The target is a MarR family transcriptional regulator from Microbacteriaceae.

Target sequence: MHEPAGRSHRLKAFPAAAVKFSRALDRNRERIAEEEGLTASELRALFYVGEHIRVTPKQLASHMHVTTAAITLIARRLVTIGMLSRADHPDDRRSVILELTPLAHTTLERIHSEFDQMVSDATAHLDERQIAEFTRSLESVAVAVAEHTARITAARAAATI

Starting binder sequence: MEEEEKAFFLILAFFFLAALREKSKKSGNSEFYDELSRLLFYAYFSNSSESFKKVIDFAEKIS

Modelled complex:
């Protein structure tokens, strides 16, 4: 039996909350991908193409940190289901451009509406004062770190003379 | 940006978007809210460092 009791118990609530938030976001994205009949990777690729408009498979592979071969499979699936189309690259005939189809544009608009609703619902119980207090706390720590850094820098300069 | 850094930033971004929503209700002008919402939407789903940079740059501009 291994007890974590020798570690800082005062920070236990914060790490748990951060993990809980991250997992909630992951689950939300996974749910949306499932509703659209996509894998998580396919959804992420689709949105990258939507944001960047005219995307080569090489650019997409670099973004997703996978091989061009792996991206070929993802892009082929997205073309097959009507979310992407291929066009010839204007400057390199051996390359293609991936673009959103009209169906994908409509899908992204619907997902955007759902995203706005999710953020609104998730933050509805917070008032302006609570948000301001959180912001001030973060800023005060940033200022304190900057002031500490300045004192250390000055002390080092004085000692070096 | 690492995945953990992006998740942490999204906490802050959600709070900031909420604050802009309240401000837009009071002023009747939703231009800043609409643009931040659009940028955050793409960052949330594409998870690209470039998308997060656009959110940060816009947030700093309007702060």
């Amino acid at each position: 039996m291994h007890e974590p009791a020798g570690r800082s118990h005062r920070l236990k609530a914060f790490p748990a909350a951060a993990v809980k938030f991250s997992r909630a976001l992951d689950r939300n994205r996974e749910r949306i991908a499932e509703e659209e009949g996509l894998t998580a990777s396919e959804l992420r690729a689709l949105f990258y193409v939507g944001e960047h408009i005219r995307v080569t498979p090489k650019q997409l592979a670099s973004h997703m940190h996978v091989t061009t071969a792996a991206i070929t499979l993802i892009a082929r699936r997205l073309v097959t289901i009507g979310m992407l189309s291929r066009a010839d690259h204007p400057d390199d005939r051996r390359s293609v451009i991936l673009e959103l189809t009209p169906l994908a544009h409509t899908t992204l608009e619907r997902i955007h509406s759902e995203f706005d609703q999710m953020v609104s619902d998730a933050t509805a119980h917070l008032d302006e004062r609570q948000i301001a207090e959180f912001t001030r706390s973060l800023e005060s720590v940033a200022v304190a770190v900057a002031e500490h850094t300045a004192r250390i820098t000055a002390a080092r300069a004085a000692a070096t003379i | 940006m690492e995945e953990e850094e992006k998740a942490f930033f999204l906490i802050l971004a959600f709070f900031f978007l909420a604050a802009l929503r309240e401000k837009s209700k009071k002023s009747g002008n939703s231009e800043f809210y609409d643009e931040l919402s659009r940028l955050l939407f793409y960052a949330y789903f594409s998870n690209s460092s470039e998308s997060f940079k656009k959110v940060i740059d816009f947030a700093e501009k309007i702060s």

All structures and binding outcomes here are computed rather than measured.

Step 1. What does I11->L + S48->N do to the starting binder?

Result: Predicted binding is improved, and this design becomes the incumbent. In helix 1, leucine rests against target F21 just as isoleucine did. In the loop after helix 2, the longer asparagine stays on target Y48 and also reaches H63. That extra reach may help, but neither mutation is tested alone.

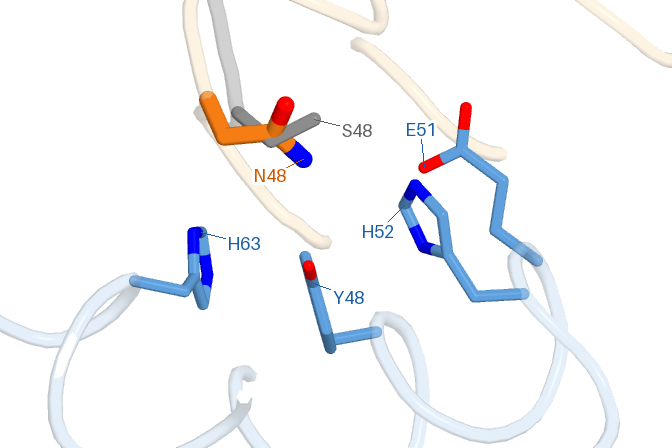
S48->N near target Y48, E51, H52 and H63, with the old side chain in gray, the new one in orange and target residues in blue. These views use one predicted model apiece and draw its polar contacts as dashes; the text follows the consensus of the predictions, so the two can differ.

Step 2. How does the incumbent respond to F41->H + K54->E?

Result: Predicted binding is much weaker, so the incumbent stays. Binder F41, in helix 2, lies among target F47, L108, I111, H112 and F115. The smaller, more polar histidine loses L108 and I111. In helix 3, reversing the charge at 54 removes a salt bridge to target E51. Either loss could matter.

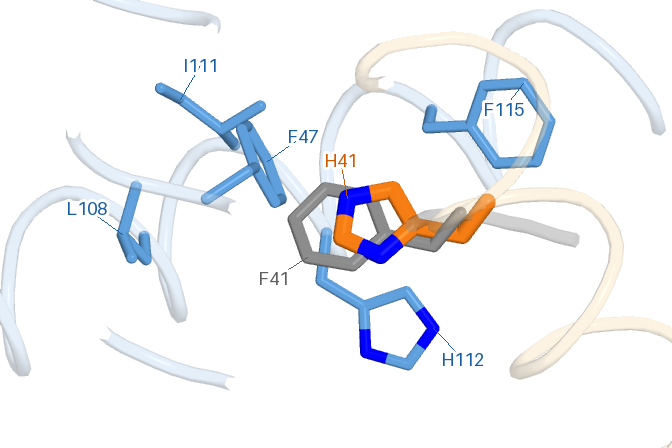
F41->H among target F47, L108, I111, H112 and F115.

Step 3. What follows from L10->P + E50->D?

Result: The pair is expected to hurt badly and is dropped. Proline gives up leucine's contact with target L25 and, lacking a backbone NH, may distort helix 1. Nearby binder F14 also loses target L25 and M118. In helix 3, the shorter aspartate fails to keep glutamate's hydrogen bond to target H52.

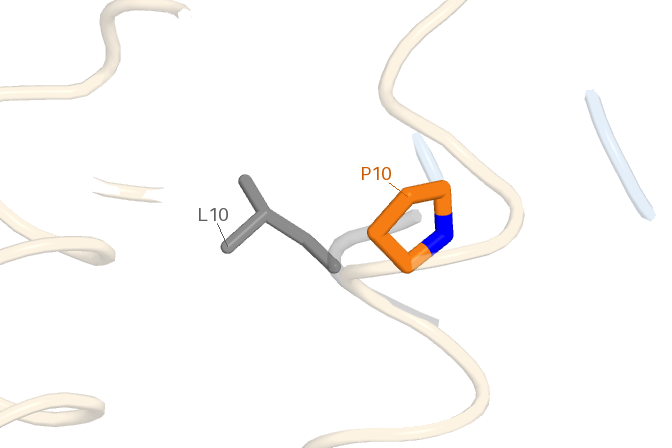
L10->P, with the old binder overlaid on the new pose and no target residue near enough to draw.

Step 4. What happens with R21->H + N48->Y?

Result: Predicted binding is greatly reduced, and the incumbent stands. Binder R21, in helix 1, only grazes target S120, and histidine makes no lasting contact. The loop tyrosine touches target Y48 and H63, as asparagine did. These local changes explain little. Elsewhere, binder F14 loses target F115, and binder E22 approaches the like-charged target E128.

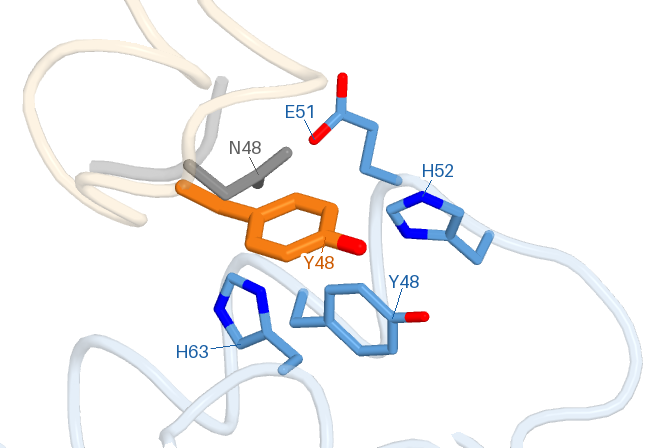
N48->Y near target Y48, E51, H52 and H63.

Step 5. How does F14->Y + R38->Q fare?

Result: Predicted binding is far weaker, and both mutations are discarded. Binder F14, in helix 1, sits against target L25, F115, M118 and V119, whereas tyrosine only skims this area. Its hydroxyl may be a poor fit for such a nonpolar patch. In helix 2, glutamine hydrogen-bonds to target H112, which arginine only brushed, but this does not rescue the pair.

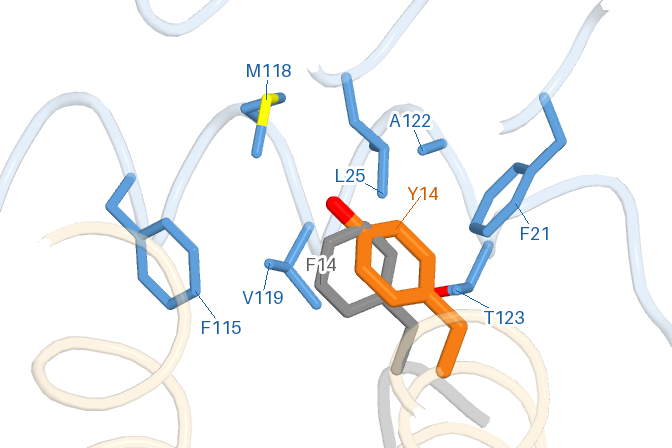
F14->Y beside target F21, L25, F115, M118, V119, A122 and T123.

Step 6. What is the effect of L10->T + N48->S?

Result: This pair is expected to help, and it gives the new incumbent. Threonine, though smaller and more polar than leucine, still meets target L25. Restoring the loop serine gives up target Y48 and leaves only a light touch on H63, so the reach added in step 1 seems dispensable. Binder F14 gains target T123 but loses L25 and F115. The contacts do not readily explain the gain.

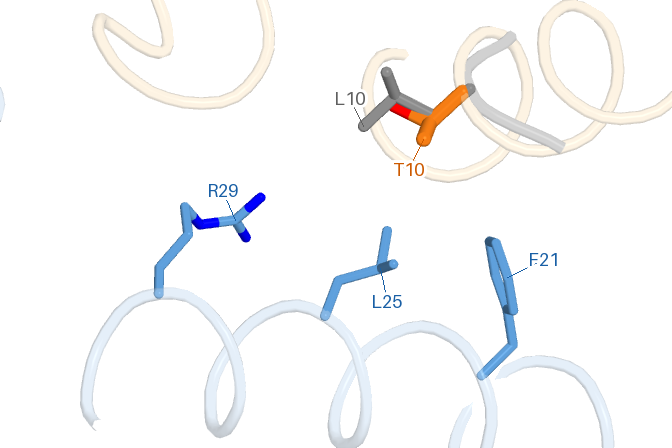
L10->T near target F21, L25 and R29.

Step 7. What does F15->Y + Y44->S do?

Result: Predicted binding is reduced, so the step 6 design remains the incumbent. At 15, in helix 1, tyrosine keeps phenylalanine's contacts with target L126, I131 and F134. Binder Y44, in helix 2, lies against target L25, N28, R29 and F115 and hydrogen-bonds to N28 and the L25 backbone. Serine offers only contact with F115 and a backbone hydrogen bond to R29, making it the likelier cause.

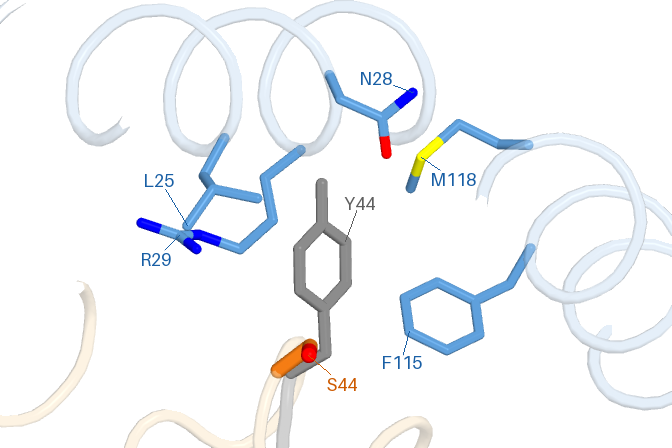
Y44->S beside target L25, N28, R29, F115 and M118.

Step 8. What comes of F15->L + A19->R?

Result: Predicted binding is stronger, and this design takes over as the incumbent. Leucine lets go of target L126 but keeps I131 and F134. One turn along helix 1, alanine only brushed target I131. Arginine lies against it and forms a salt bridge with E128, which loses its bridge to binder K26. Binder F14 also regains target L25 and F115. A long chain with a positive tip plausibly suits this mixed surface, though the credit cannot be divided.

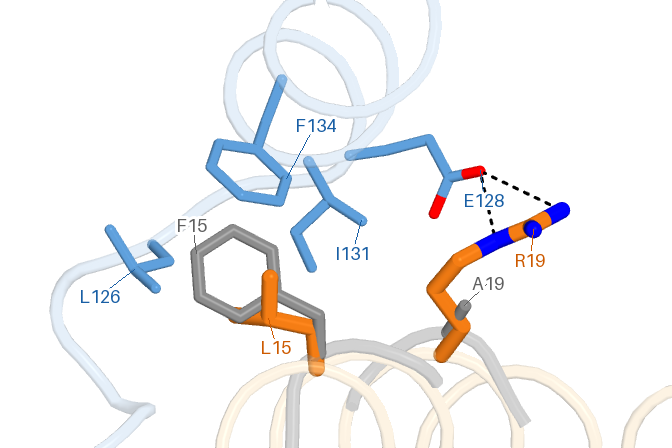
F15->L + A19->R beside target L126, E128, I131 and F134.

Step 9. How does L15->Y + E50->S compare with the incumbent?

Result: Predicted binding is much reduced, and neither mutation is kept. Tyrosine adds target L126 to leucine's contacts, while position 50 touches target H52 only faintly before and after. Binder R19 no longer lies against target E128, so the bulkier ring may disturb its neighbor. Touching more of the target does not guarantee a better prediction.

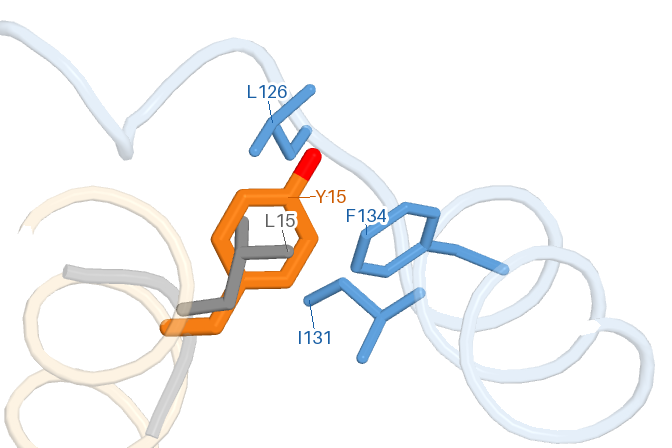
L15->Y near target L126, I131 and F134.

Step 10. What happens with F41->D + K54->E?

Result: These mutations are expected to hurt severely and are set aside. Aspartate hydrogen-bonds to target H112 but loses F47, L108 and I111, placing a charge in largely hydrophobic surroundings. Binder E54 puts a like charge near target E51, where lysine made a salt bridge. Since step 2 also contains K54->E, the costs at the two positions cannot be separated.

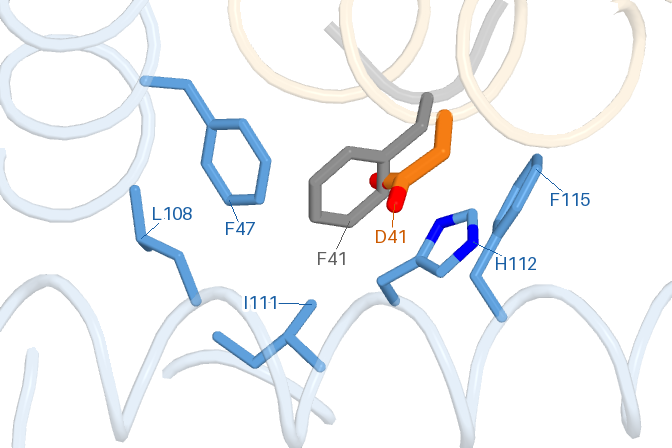
F41->D among target F47, L108, I111, H112 and F115.

Step 11. What is the effect of L12->K + Y44->F?

Result: Predicted binding is far weaker, leaving the incumbent in place. In helix 1, lysine trades leucine's hydrophobic contact with target F134 for a salt bridge to E139, and binder R19 loses its bridge to target E128. Phenylalanine at 44 keeps the ring contacts and makes a backbone hydrogen bond to target R29. Without the hydroxyl, however, the bonds to N28 and the L25 backbone disappear.

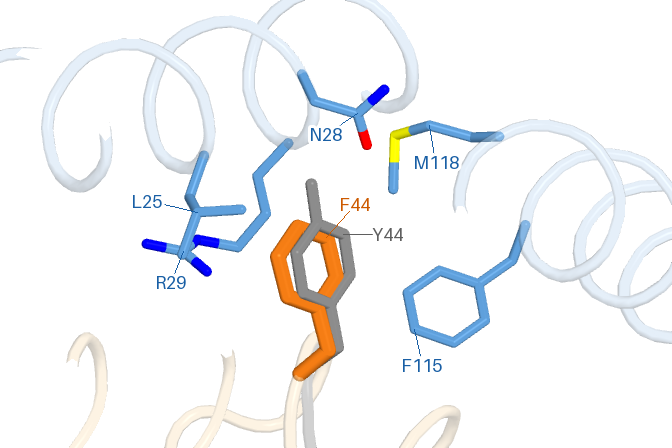
Y44->F beside target L25, N28, R29, F115 and M118.

Step 12. What follows from T10->S + F41->Y?

Result: Predicted binding is sharply reduced, and the incumbent holds. Serine, lacking threonine's methyl group, only grazes target L25. Tyrosine keeps most of phenylalanine's contacts and hydrogen-bonds to the target backbone at L108 and H112. Meanwhile, binder Y33 and S37 lose their hydrogen bonds to target D116, and S37 also loses H112. Accommodating the hydroxyl may displace this part of helix 2.

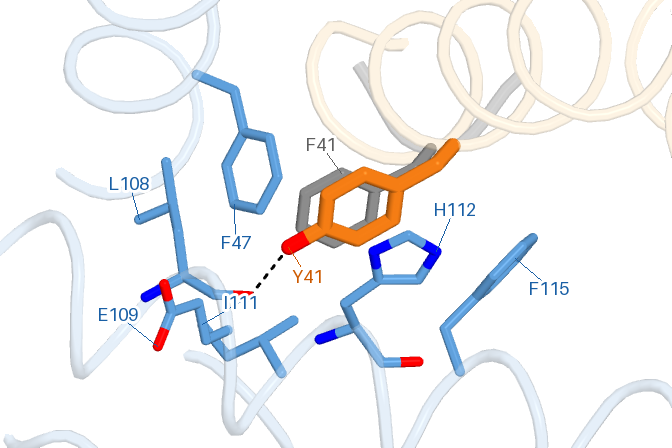
F41->Y among target F47, L108, E109, I111, H112 and F115.

Step 13. How does R19->K + F45->A fare?

Result: The pair is expected to hurt greatly and is not carried forward. Lysine preserves the positive charge but holds neither target E128 nor I131. Binder F45, in helix 2, fills a pocket lined by target R29, I32, L43, F47, I111 and F115. Alanine reaches only F47, probably leaving a cavity.

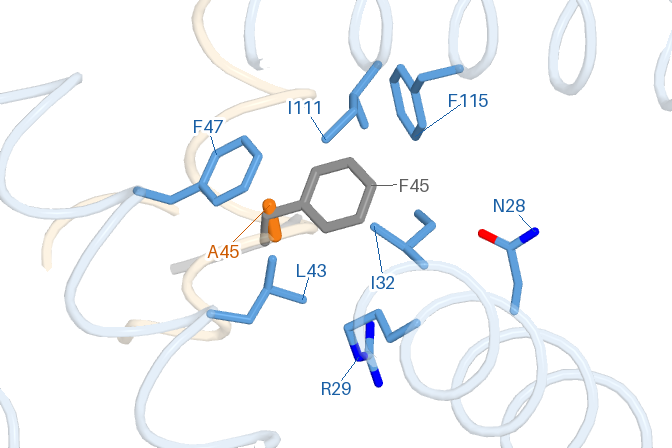
F45->A among target N28, R29, I32, L43, F47, I111 and F115.

Step 14. What does Y44->F + K54->Y do?

Result: Predicted binding is weaker, so the incumbent is retained. Phenylalanine again keeps the ring contacts without the hydroxyl's hydrogen bonds. Tyrosine at 54 gives up the salt bridge and only brushes target E51 and H52. The predicted loss is smaller than in step 11, which shares Y44->F, suggesting that L12->K is more costly than K54->Y.

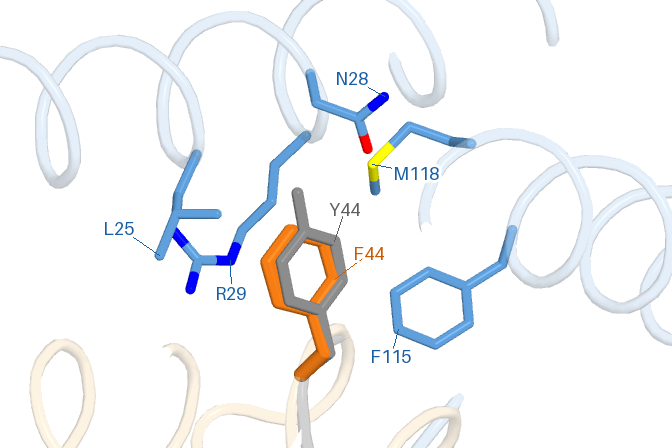
Y44->F near target L25, N28, R29, F115 and M118.

Step 15. What comes of A7->R + F14->E?

Result: Predicted binding is greatly reduced, and the pair is discarded. Binder A7, early in helix 1, lightly touches target F21, S22 and L25, while arginine finds no stable partner. Glutamate loses F14's whole hydrophobic patch, probably because burying a charge there is costly. The binder shifts, and its L15, A18 and R19 lose contacts too.

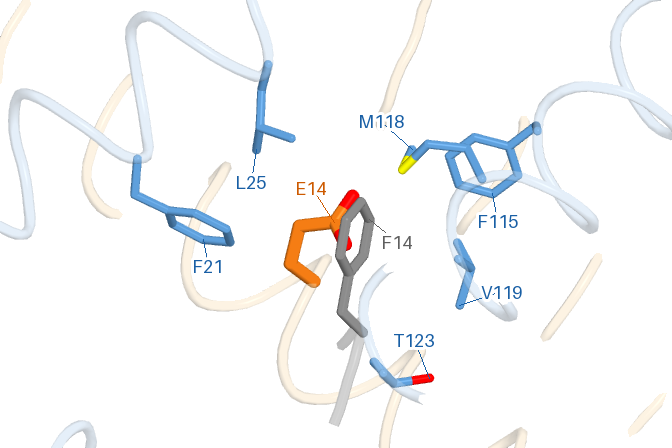
F14->E near target F21, L25, F115, M118, V119 and T123.

Step 16. What happens with E2->S + A7->L?

Result: Predicted binding is essentially unchanged, and the incumbent stays. Position 2, near the binder's N-terminus, makes no lasting target contact with either side chain. Leucine settles against target F21 and S22 more firmly than alanine, but binder Y33 loses its hydrogen bond to target D116. Small gains and losses may cancel.

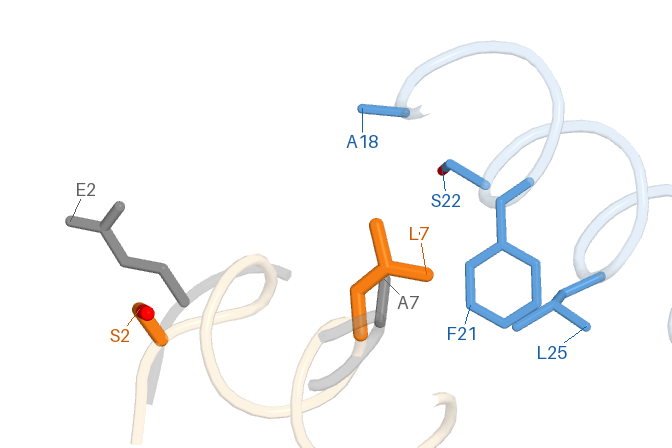
E2->S + A7->L, shown with target A18, F21, S22 and L25.

Step 17. What is the effect of R21->S + S46->H?

Result: Predicted binding is much weaker, and both mutations are dropped. In the incumbent, R21 rests on target S120, and S46, at the end of helix 2, on target F47. The variant cannot be placed on the target with confidence, so its contacts are unknown. Histidine might crowd a site that suits serine, but that is speculation.

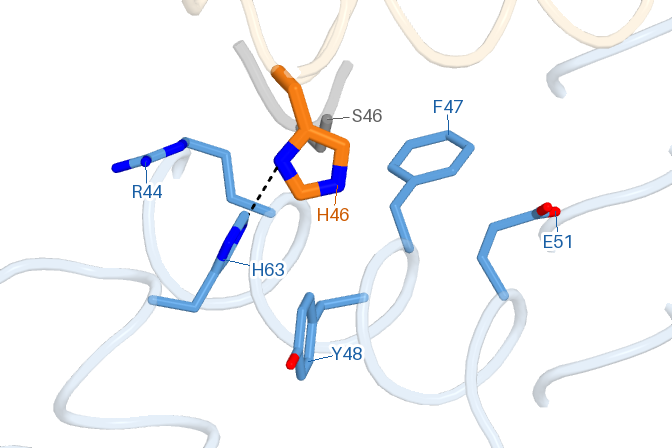
S46->H near target R44, F47, Y48, E51 and H63.

The best design overall comes from step 8 and differs from the start by L10->T + I11->L + F15->L + A19->R. Its predicted binding is far stronger than that of the starting binder, and its interface is modelled with confidence.

Final binder sequence: MEEEEKAFFTLLAFLFLARLREKSKKSGNSEFYDELSRLLFYAYFSNSSESFKKVIDFAEKIS

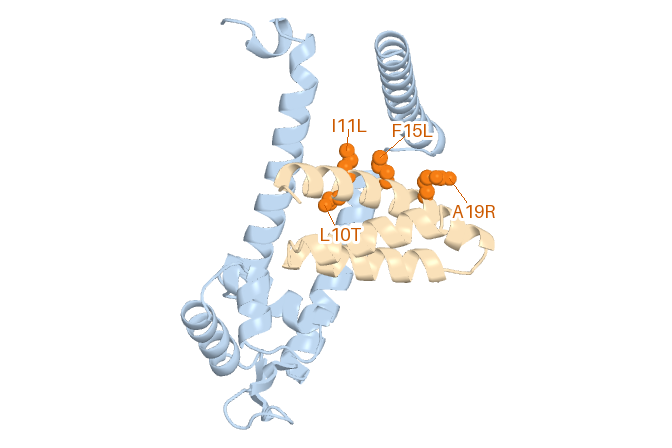
The final complex, with the target in pale blue, the binder in pale orange and side chains that differ from the start as orange spheres.

The predictions favor a hydrophobic core drawn from two binder helices, although the paired mutations make each position's role an inference. In helix 2, they favor phenylalanine at 41 and 45, filling the surface around target F47, I111 and F115. They also favor tyrosine at 44, whose hydroxyl can reach target N28 and the L25 backbone. In helix 1, they favor phenylalanine at 14 against target L25, F115, M118 and V119, with leucines at 11, 12 and 15 covering target F21, I131 and F134. Threonine suffices at 10.

Around this core, the predictions favor arginine at 19 for target E128, lysine at 54 for target E51, and binder Y33 and S37 for hydrogen bonds to target D116 and H112. Serine is adequate at 46 and 48, and positions 2 and 7 show some tolerance. The changes to avoid, on these predictions, are charges or added polar groups at 12, 14 and 41, tyrosine at 15, small side chains at 44 and 45, proline within helix 1, and a negative charge facing target E51.